Reading a nanobody interface with a HicB-like antitoxin domain

The starting design was a 119-residue nanobody modelled across the strands, a loop and a helix of its target, the HicB-like antitoxin of toxin-antitoxin system domain-containing protein.

Target sequence: MKTVLYRVILRPEPEGGYTAFVPTLPGCITYGADVDDAMAMAREAIELYVESLVAHGEEVPTEEGTLEYALTVNYAEAAGVNA

Starting nanobody: EVQLVESGGGLVQPGGSLTLSCAASGFTSEIPNMAWYRQAPGKKRELVAGIYPLDAIQYMDSVKGRFTISRDNAKNSVYLQMNSLRAEDTAVYYCAASTETGVDLSLYWGQGTLVTVSS

Computed backbone of the complex, before any changes:
């Protein structure tokens, strides 16, 4: 039995709910109607993803040594351009 | 440009079966994740089944053993075989596809296909 920690990022959707993705597990993406649902779905998806990695003899990625920072930046809006 | 087109919904009696199909077009790269969600009137949209890389498959508890998700990567298509249907399965079923491009995450939805389970 091994314990691994993964970051889960929740992005709110315009129609409601959240898309959940796991940066360290490419393609581990799911959705939930609220935060609790999204986190429950993400946890199950991670477990299945890691089980499949092990079953295929693949290395299980970890977040050991990973650092996470948030930066605030300023920018000038372009006059009359929406993009 | 990117499109998901569902088909296969309809009216079916309890205990019956339906196969839903979803064809994806307009994607420029392989789609790592495809899934089916459903939403009944007055309810939240919920995951029914999803396919992740390395054929990892997720089902909601209430459909395990009754529904089977599969995909055809050559056609960018995902299917949902629904057996032993119950009234509680009545909902609009949505196909979803998720892609990653660098740090960007994109979530795409189809228009939905109605499944009604009623006598």
């Amino acid at each position: 039995m091994k314990t691994v920690l993964y970051r889960v990022i929740l992005r709110p959707e315009p129609e409601g709910g959240y898309t959940a993705f796991v940066p360290t597990l490419p393609g581990c993406i799911t959705y939930g109607a609220d935060v609790d649902d999204a986190m429950a779905m993400a946890r199950e998806a991670i477990e299945l993803y890691v089980e499949s990695l092990v079953a295929h003899g693949e290395e299980v990625p970890t977040e050991e040594g990973t650092l996470e920072y948030a930066l605030t930046v300023n920018y000038a809006e372009a006059a009359g351009v929406n993009a | 440009e990117v499109q998901l087109v569902e088909s296969g919904g309809g009216l079916v009696q309890p205990g019956g079966s339906l196969t839903l199909s979803c064809a994806a077009s307009g994607f420029t790269s392989e789609i790592p994740n495809m899934a089916w969600y459903r939403q009944a009137p007055g309810k939240k949209r919920e995951l029914v089944a999803g396919i992740y890389p390395l054929d990892a498959i997720q089902y909601m508890d209430s459909v395990k053993g009754r529904f089977t998700i599969s995909r055809d990567n050559a056609k960018n298509s995902v299917y949902l075989q629904m057996n032993s249907l119950r009234a509680e399965d009545t909902a609009v079923y949505y196909c979803a596809a998720s892609t990653e491009t660098g740090v960007d995450l994109s979530l795409y939805w189809g228009q939905g296909t109605l499944v009604t389970v009623s006598s």

Numbering runs sequentially along each chain and follows no antibody scheme. CDR1 sat by target G27 and I29, while CDR2 lay along the target helix from E44 to L53. CDR3 covered the strand surface around target R11, T19, F21 and I29, and framework residues gathered around target Y31. All structures and binding outcomes here were predicted by computation, and none was measured. Each round altered the best design so far, called the incumbent.

Round 1 made S98A and E100Q in CDR3, where both original residues rested against target I29. The variant scored above the start and became the incumbent. A98 kept its contact, while Q100 only grazed target F21, G27 and I29. Removing a hydroxyl and a charge may have suited this hydrophobic patch, though neither change was tested alone.

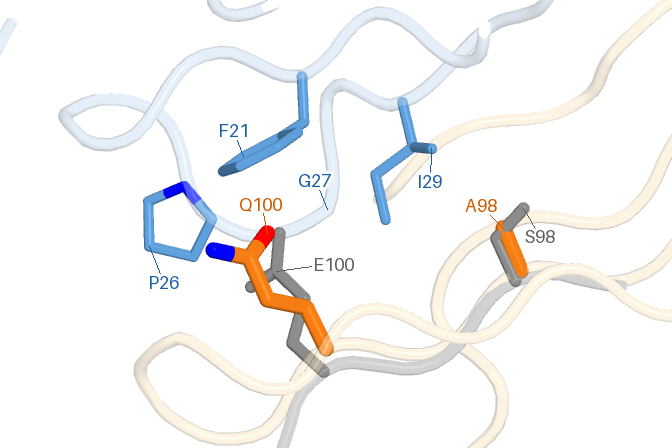
S98A and E100Q beside target F21, P26, G27 and I29, with old side chains gray, new ones orange and target residues blue. These views use one predicted model apiece and draw its polar contacts as dashes; the discussion ignores those that don't recur across predictions.

Round 2 paired Y52W in CDR2 with L107V in CDR3. The tyrosine had touched target A45, and the leucine target E13. The pair scored level with the incumbent and was not kept. W52 added contacts with target G27 and L48 and a hydrogen bond to the I29 backbone, but V107 scarcely reached target R11, and binder K44 lost its salt bridge to target D34. Gains and losses may have cancelled.

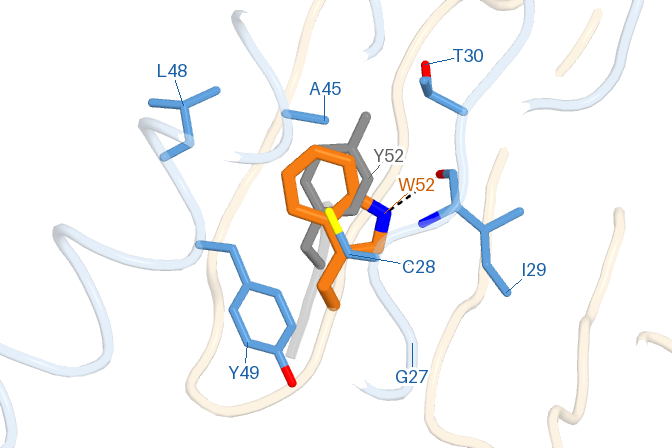
Y52W among target G27, I29, A45 and L48.

Round 3 tried Y52V and I57M in CDR2, where the tyrosine met target A45 and the isoleucine brushed target L48. This scored below the incumbent and was dropped. V52 only skimmed target A45 and L48, and M57 remained peripheral. Branched valine may have fitted poorly beside the helix, but methionine could have shared the cost.

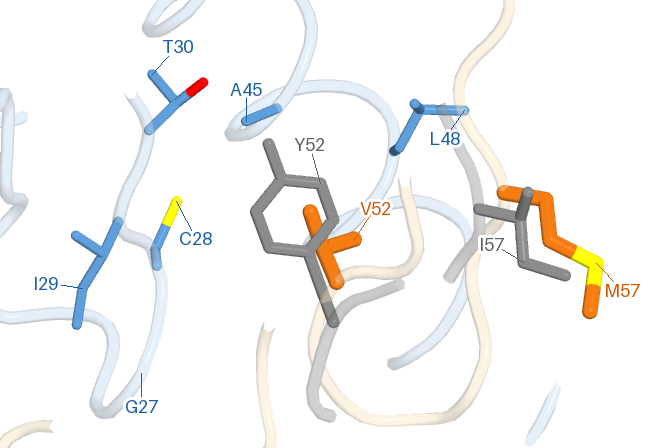
Y52V and I57M near target T30, A45 and L48.

In round 4, A98L enlarged the CDR3 alanine lying against target I29. It scored about even with the incumbent, so alanine stayed. L98 reached target T30 as well as I29, while binder L105 lost contact with target I29. The extra bulk apparently traded one contact for another.

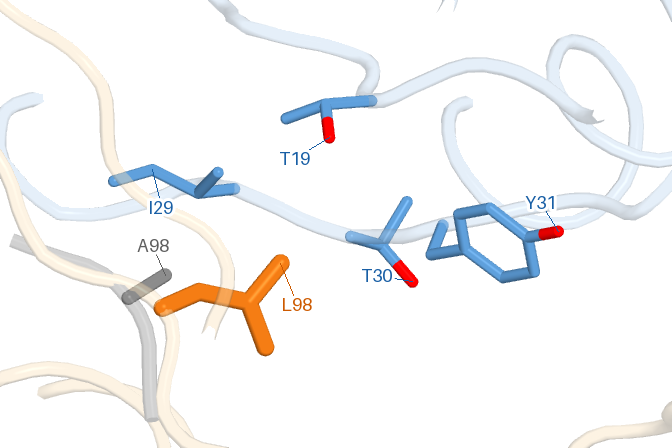
A98L with target T19, I29, T30 and Y31.

Round 5 made Y52A alone, removing the CDR2 ring that leaned on target A45. The design scored above the incumbent and replaced it. A52 settled against target Y49. Binder N33 now pressed against target G27 and I29, moving its hydrogen bond from the I29 backbone to that of G27. Alanine may have let the loops reseat, although the tryptophan and valine variants argued against a simple rule that smaller was better.

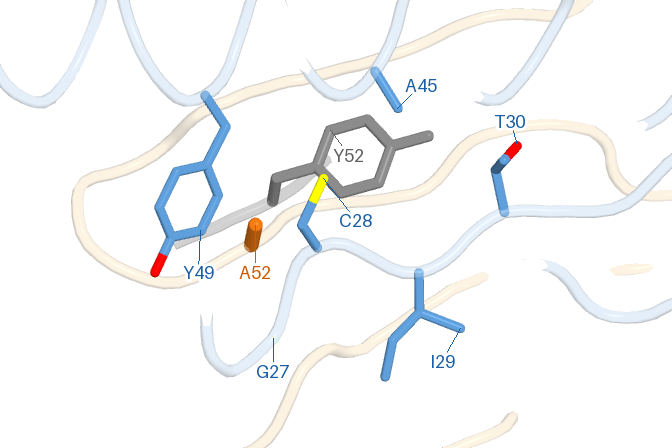
Y52A beside target G27, I29, A45 and Y49.

Round 6 introduced Q100I in CDR3. By now the glutamine touched target F21 and hydrogen-bonded to the backbone at target V22 and G27. Isoleucine scored far below the incumbent and was discarded. The variant could not be placed reliably, so its contacts were unknown. A hydrocarbon side chain cannot make those hydrogen bonds, which was the likely cost.

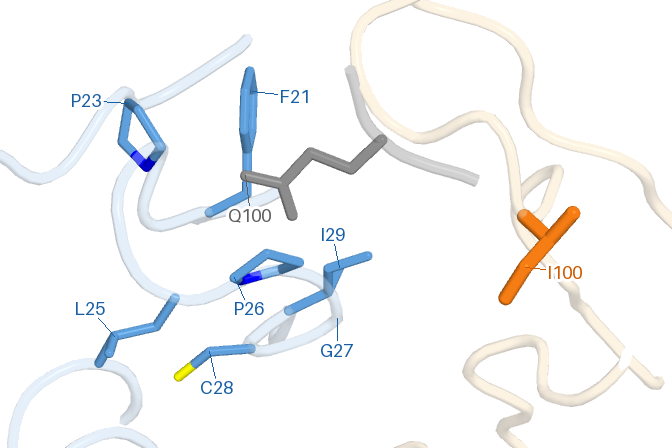
Q100I laid onto the earlier design's pose, near target F21, P26 and G27.

Round 7 combined L54N and Y59K in CDR2. The leucine lay against target L53, H56 and E58, its backbone hydrogen-bonded to target S52, while the tyrosine hardly reached target E44. The variant scored on a par with the incumbent, which stayed. N54 kept the backbone bond and met target Y49 through both packing and a hydrogen bond, perhaps making up for the leucine's contacts. K59 remained marginal.

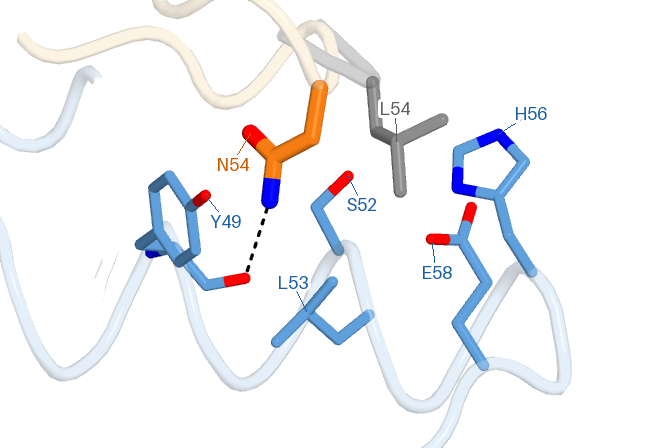
L54N with target Y49, S52, L53, H56 and E58.

Round 8 changed that same helix-facing leucine with L54E and added G102Y in CDR3, where glycine brushed target F21 and P23. Together they scored far below the incumbent and were rejected. No dependable arrangement of the complex emerged. Glutamate may have been repelled by target E58, or tyrosine may have disturbed a loop shape that needed glycine.

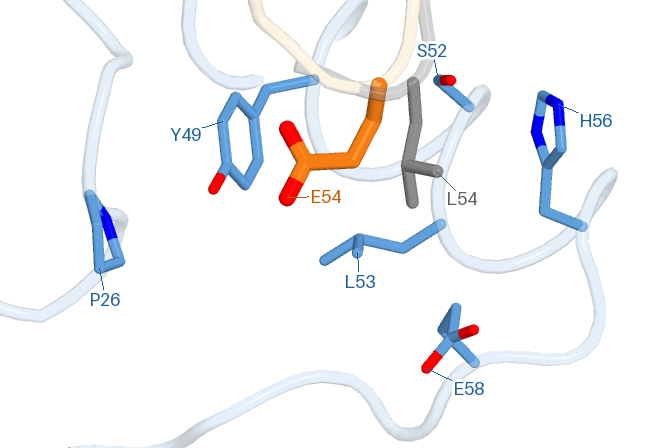
L54E laid onto the earlier design's pose, near target S52, L53, H56 and E58.

Round 9 brought N33R in CDR1 and L105F in CDR3. The asparagine hydrogen-bonded to the backbone of target G27 and touched I29. The leucine nestled against target F21 and I29, with its backbone bonded to target R11. The variant scored far below the incumbent and was set aside. Its position on the target was uncertain, but either larger side chain could have crowded the area around target I29.

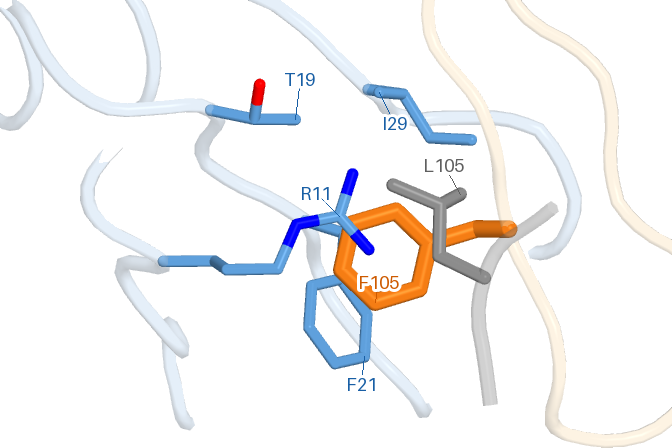
L105F beside target R11, T19, F21 and I29.

Round 10 made P32V in CDR1 and I57K in CDR2. The proline had no consistent target contact at this stage, and the isoleucine only grazed target L48. Scoring far above the incumbent, this design took its place. V32 lay against target P26 and G27, binder P53 gained contact with target Y49, and K57 stayed at the fringe. The contacts suggested better packing by valine on the target loop, but the credit belonged to the pair.

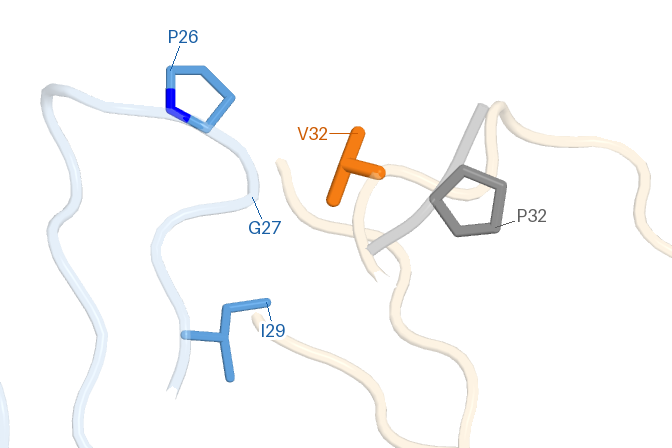
P32V with target P26, G27 and I29.

In round 11, L54G and K57G removed two CDR2 side chains. The leucine had covered target S52, L53 and H56, whereas the lysine just reached target L48. The result scored far below the incumbent and was not retained. G54 kept only the backbone bond to target S52, and binder P53 lost target Y49. Lost helix packing and a floppier loop were both plausible causes.

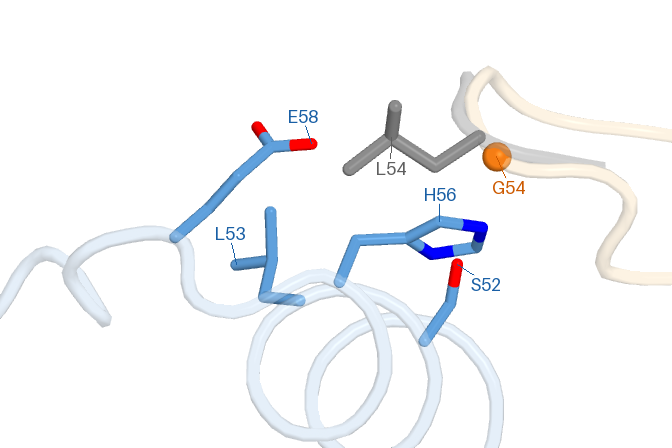
L54G near target S52, L53, H56 and E58.

Round 12 joined V103D to L105F in CDR3. The valine had rested on target I9 and P23, and the leucine on target F21 and I29. They scored far below the incumbent, which held. D103 made only glancing contact with target F21 and P23. F105 kept the backbone bond and lay against target R11, T19 and F21, but left I29. A charge on a hydrophobic patch probably hurt, and the ring may have too.

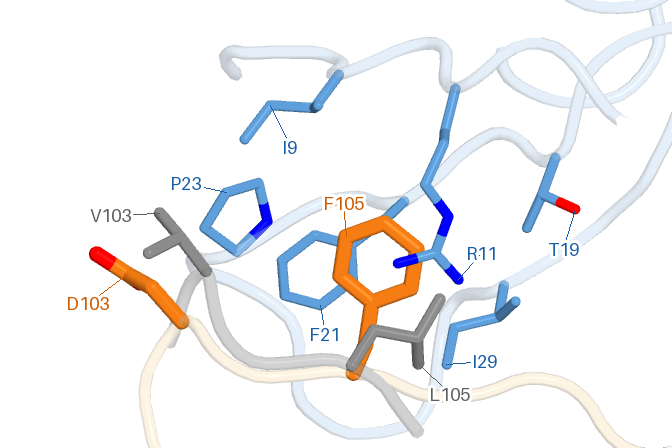
V103D and L105F among target I9, R11, F21, P23 and I29.

Round 13 tested V32K and Q100E. The CDR1 valine touched target P26 and G27, and the CDR3 glutamine bonded to the backbone of target V22 and G27. This variant scored below the incumbent and went no further. K32 touched only target P26. E100 gained contact with target I29 and kept the G27 bond but lost the one to V22, possibly because glutamate lacks the amide's hydrogen bond donor. Either change could have mattered.

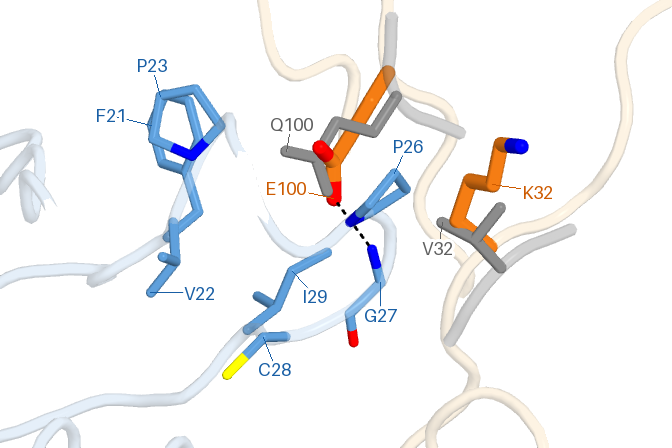
V32K and Q100E beside target V22, P26, G27 and I29.

Round 14 made N33L and L105Q, replacing the CDR1 asparagine bonded to target G27 and the CDR3 leucine resting on target F21 and I29. The pair scored far below the incumbent and was dropped. No trustworthy placement was found. The chemistry seemed mismatched at both sites, with a hydrocarbon facing polar backbone and an amide facing hydrophobic side chains.

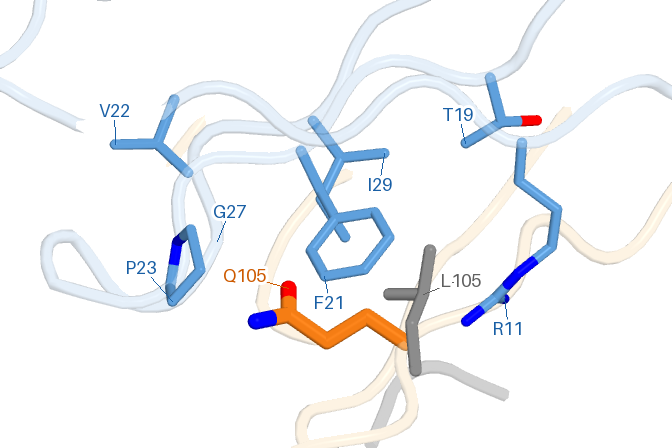
L105Q with target R11, T19, F21 and I29.

Round 15 replaced the same asparagine with N33M and added Q58A in CDR2. The glutamine had hydrogen-bonded to target T30, E44 and the M41 backbone while lying against target A45 and L48. The design scored far below the incumbent and was discarded. Its contacts could not be assigned with confidence, but losing both amides presumably removed bonds that positioned the loops.

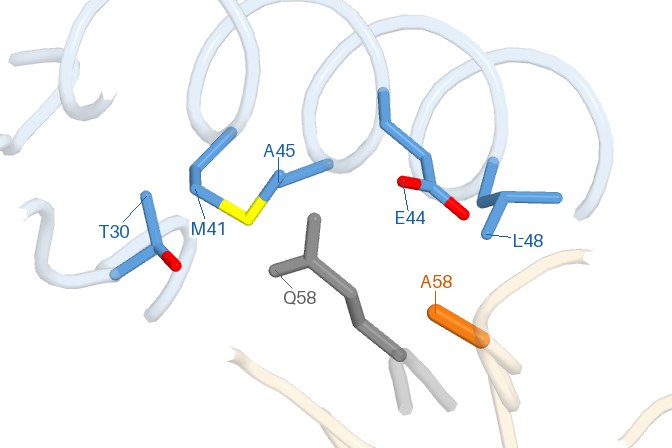
Q58A among target T30, M41, E44, A45 and L48.

Round 16 put G102R and L107W into CDR3, where glycine skimmed target F21 and P23 and leucine touched target T19. These changes scored far below the incumbent and were not kept. R102 found no stable partner, W107 lay on target I29, and binder V103 lost target I9 and P23. One or both bulky residues may have displaced the loop.

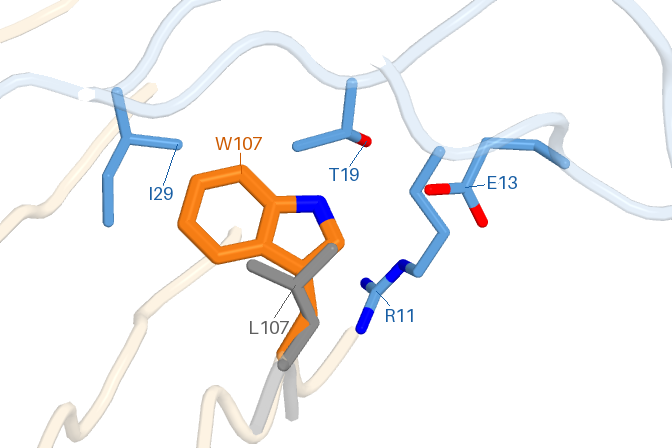
L107W near target R11, E13, T19 and I29.

Round 17 made P53Y and L54I in CDR2. The proline had touched target G27 and Y49, and the leucine target S52, L53 and H56. The variant scored level with the incumbent, which remained. Y53 hydrogen-bonded to target Y49, while I54 kept the backbone bond and covered target Y49, S52 and L53. This may have been an equivalent way of holding the helix.

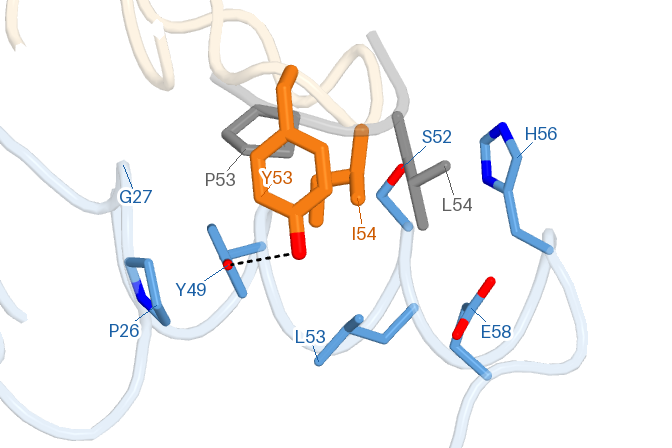
P53Y and L54I beside target G27, Y49, S52, L53 and H56.

The best design overall came from round 10 and carried P32V, Y52A, I57K, S98A and E100Q. It scored far above the start, and its interface was predicted with confidence.

Final nanobody: EVQLVESGGGLVQPGGSLTLSCAASGFTSEIVNMAWYRQAPGKKRELVAGIAPLDAKQYMDSVKGRFTISRDNAKNSVYLQMNSLRAEDTAVYYCAAATQTGVDLSLYWGQGTLVTVSS

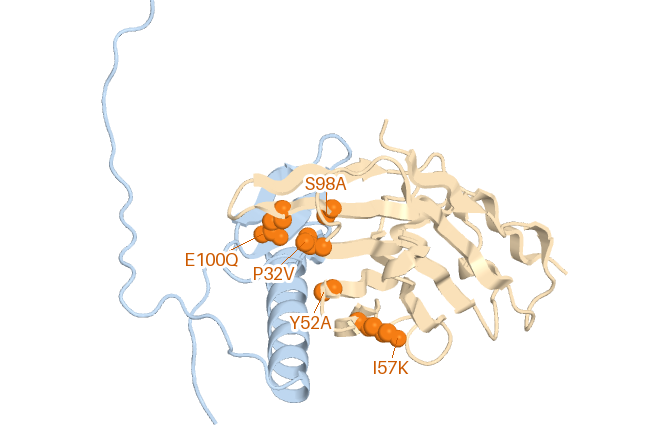
The whole final complex, with the target pale blue, the binder pale orange and side chains that differ from the start as orange spheres.

Against this target, the predictions favored neutral amides surrounded by modest hydrophobic side chains. Binder N33 and Q100 bonded to the target backbone around G27, and binder Q58 linked target T30 to the helix. The evidence was cleanest for Q100, since the other two were changed only in pairs. For packing, the favored design placed V32 on target P26 and G27, A52 on target Y49, V103 on target I9 and P23, L105 on target F21 and I29, and L107 on target T19. Binder position 54 appeared to need a side chain that reached the helix, with leucine, isoleucine and asparagine all occurring in comparable designs.

The predictions disfavored variants that replaced those amides with hydrophobic residues, put charge at binder positions 32, 33, 54, 100 or 103, enlarged G102, exchanged L105 for a ring or an amide, or stripped CDR2 side chains to glycine. Most of these warnings came from paired changes and apply most firmly to those pairs. Extra bulk at binder positions 52 and 98 reached more of the target without improving predicted binding.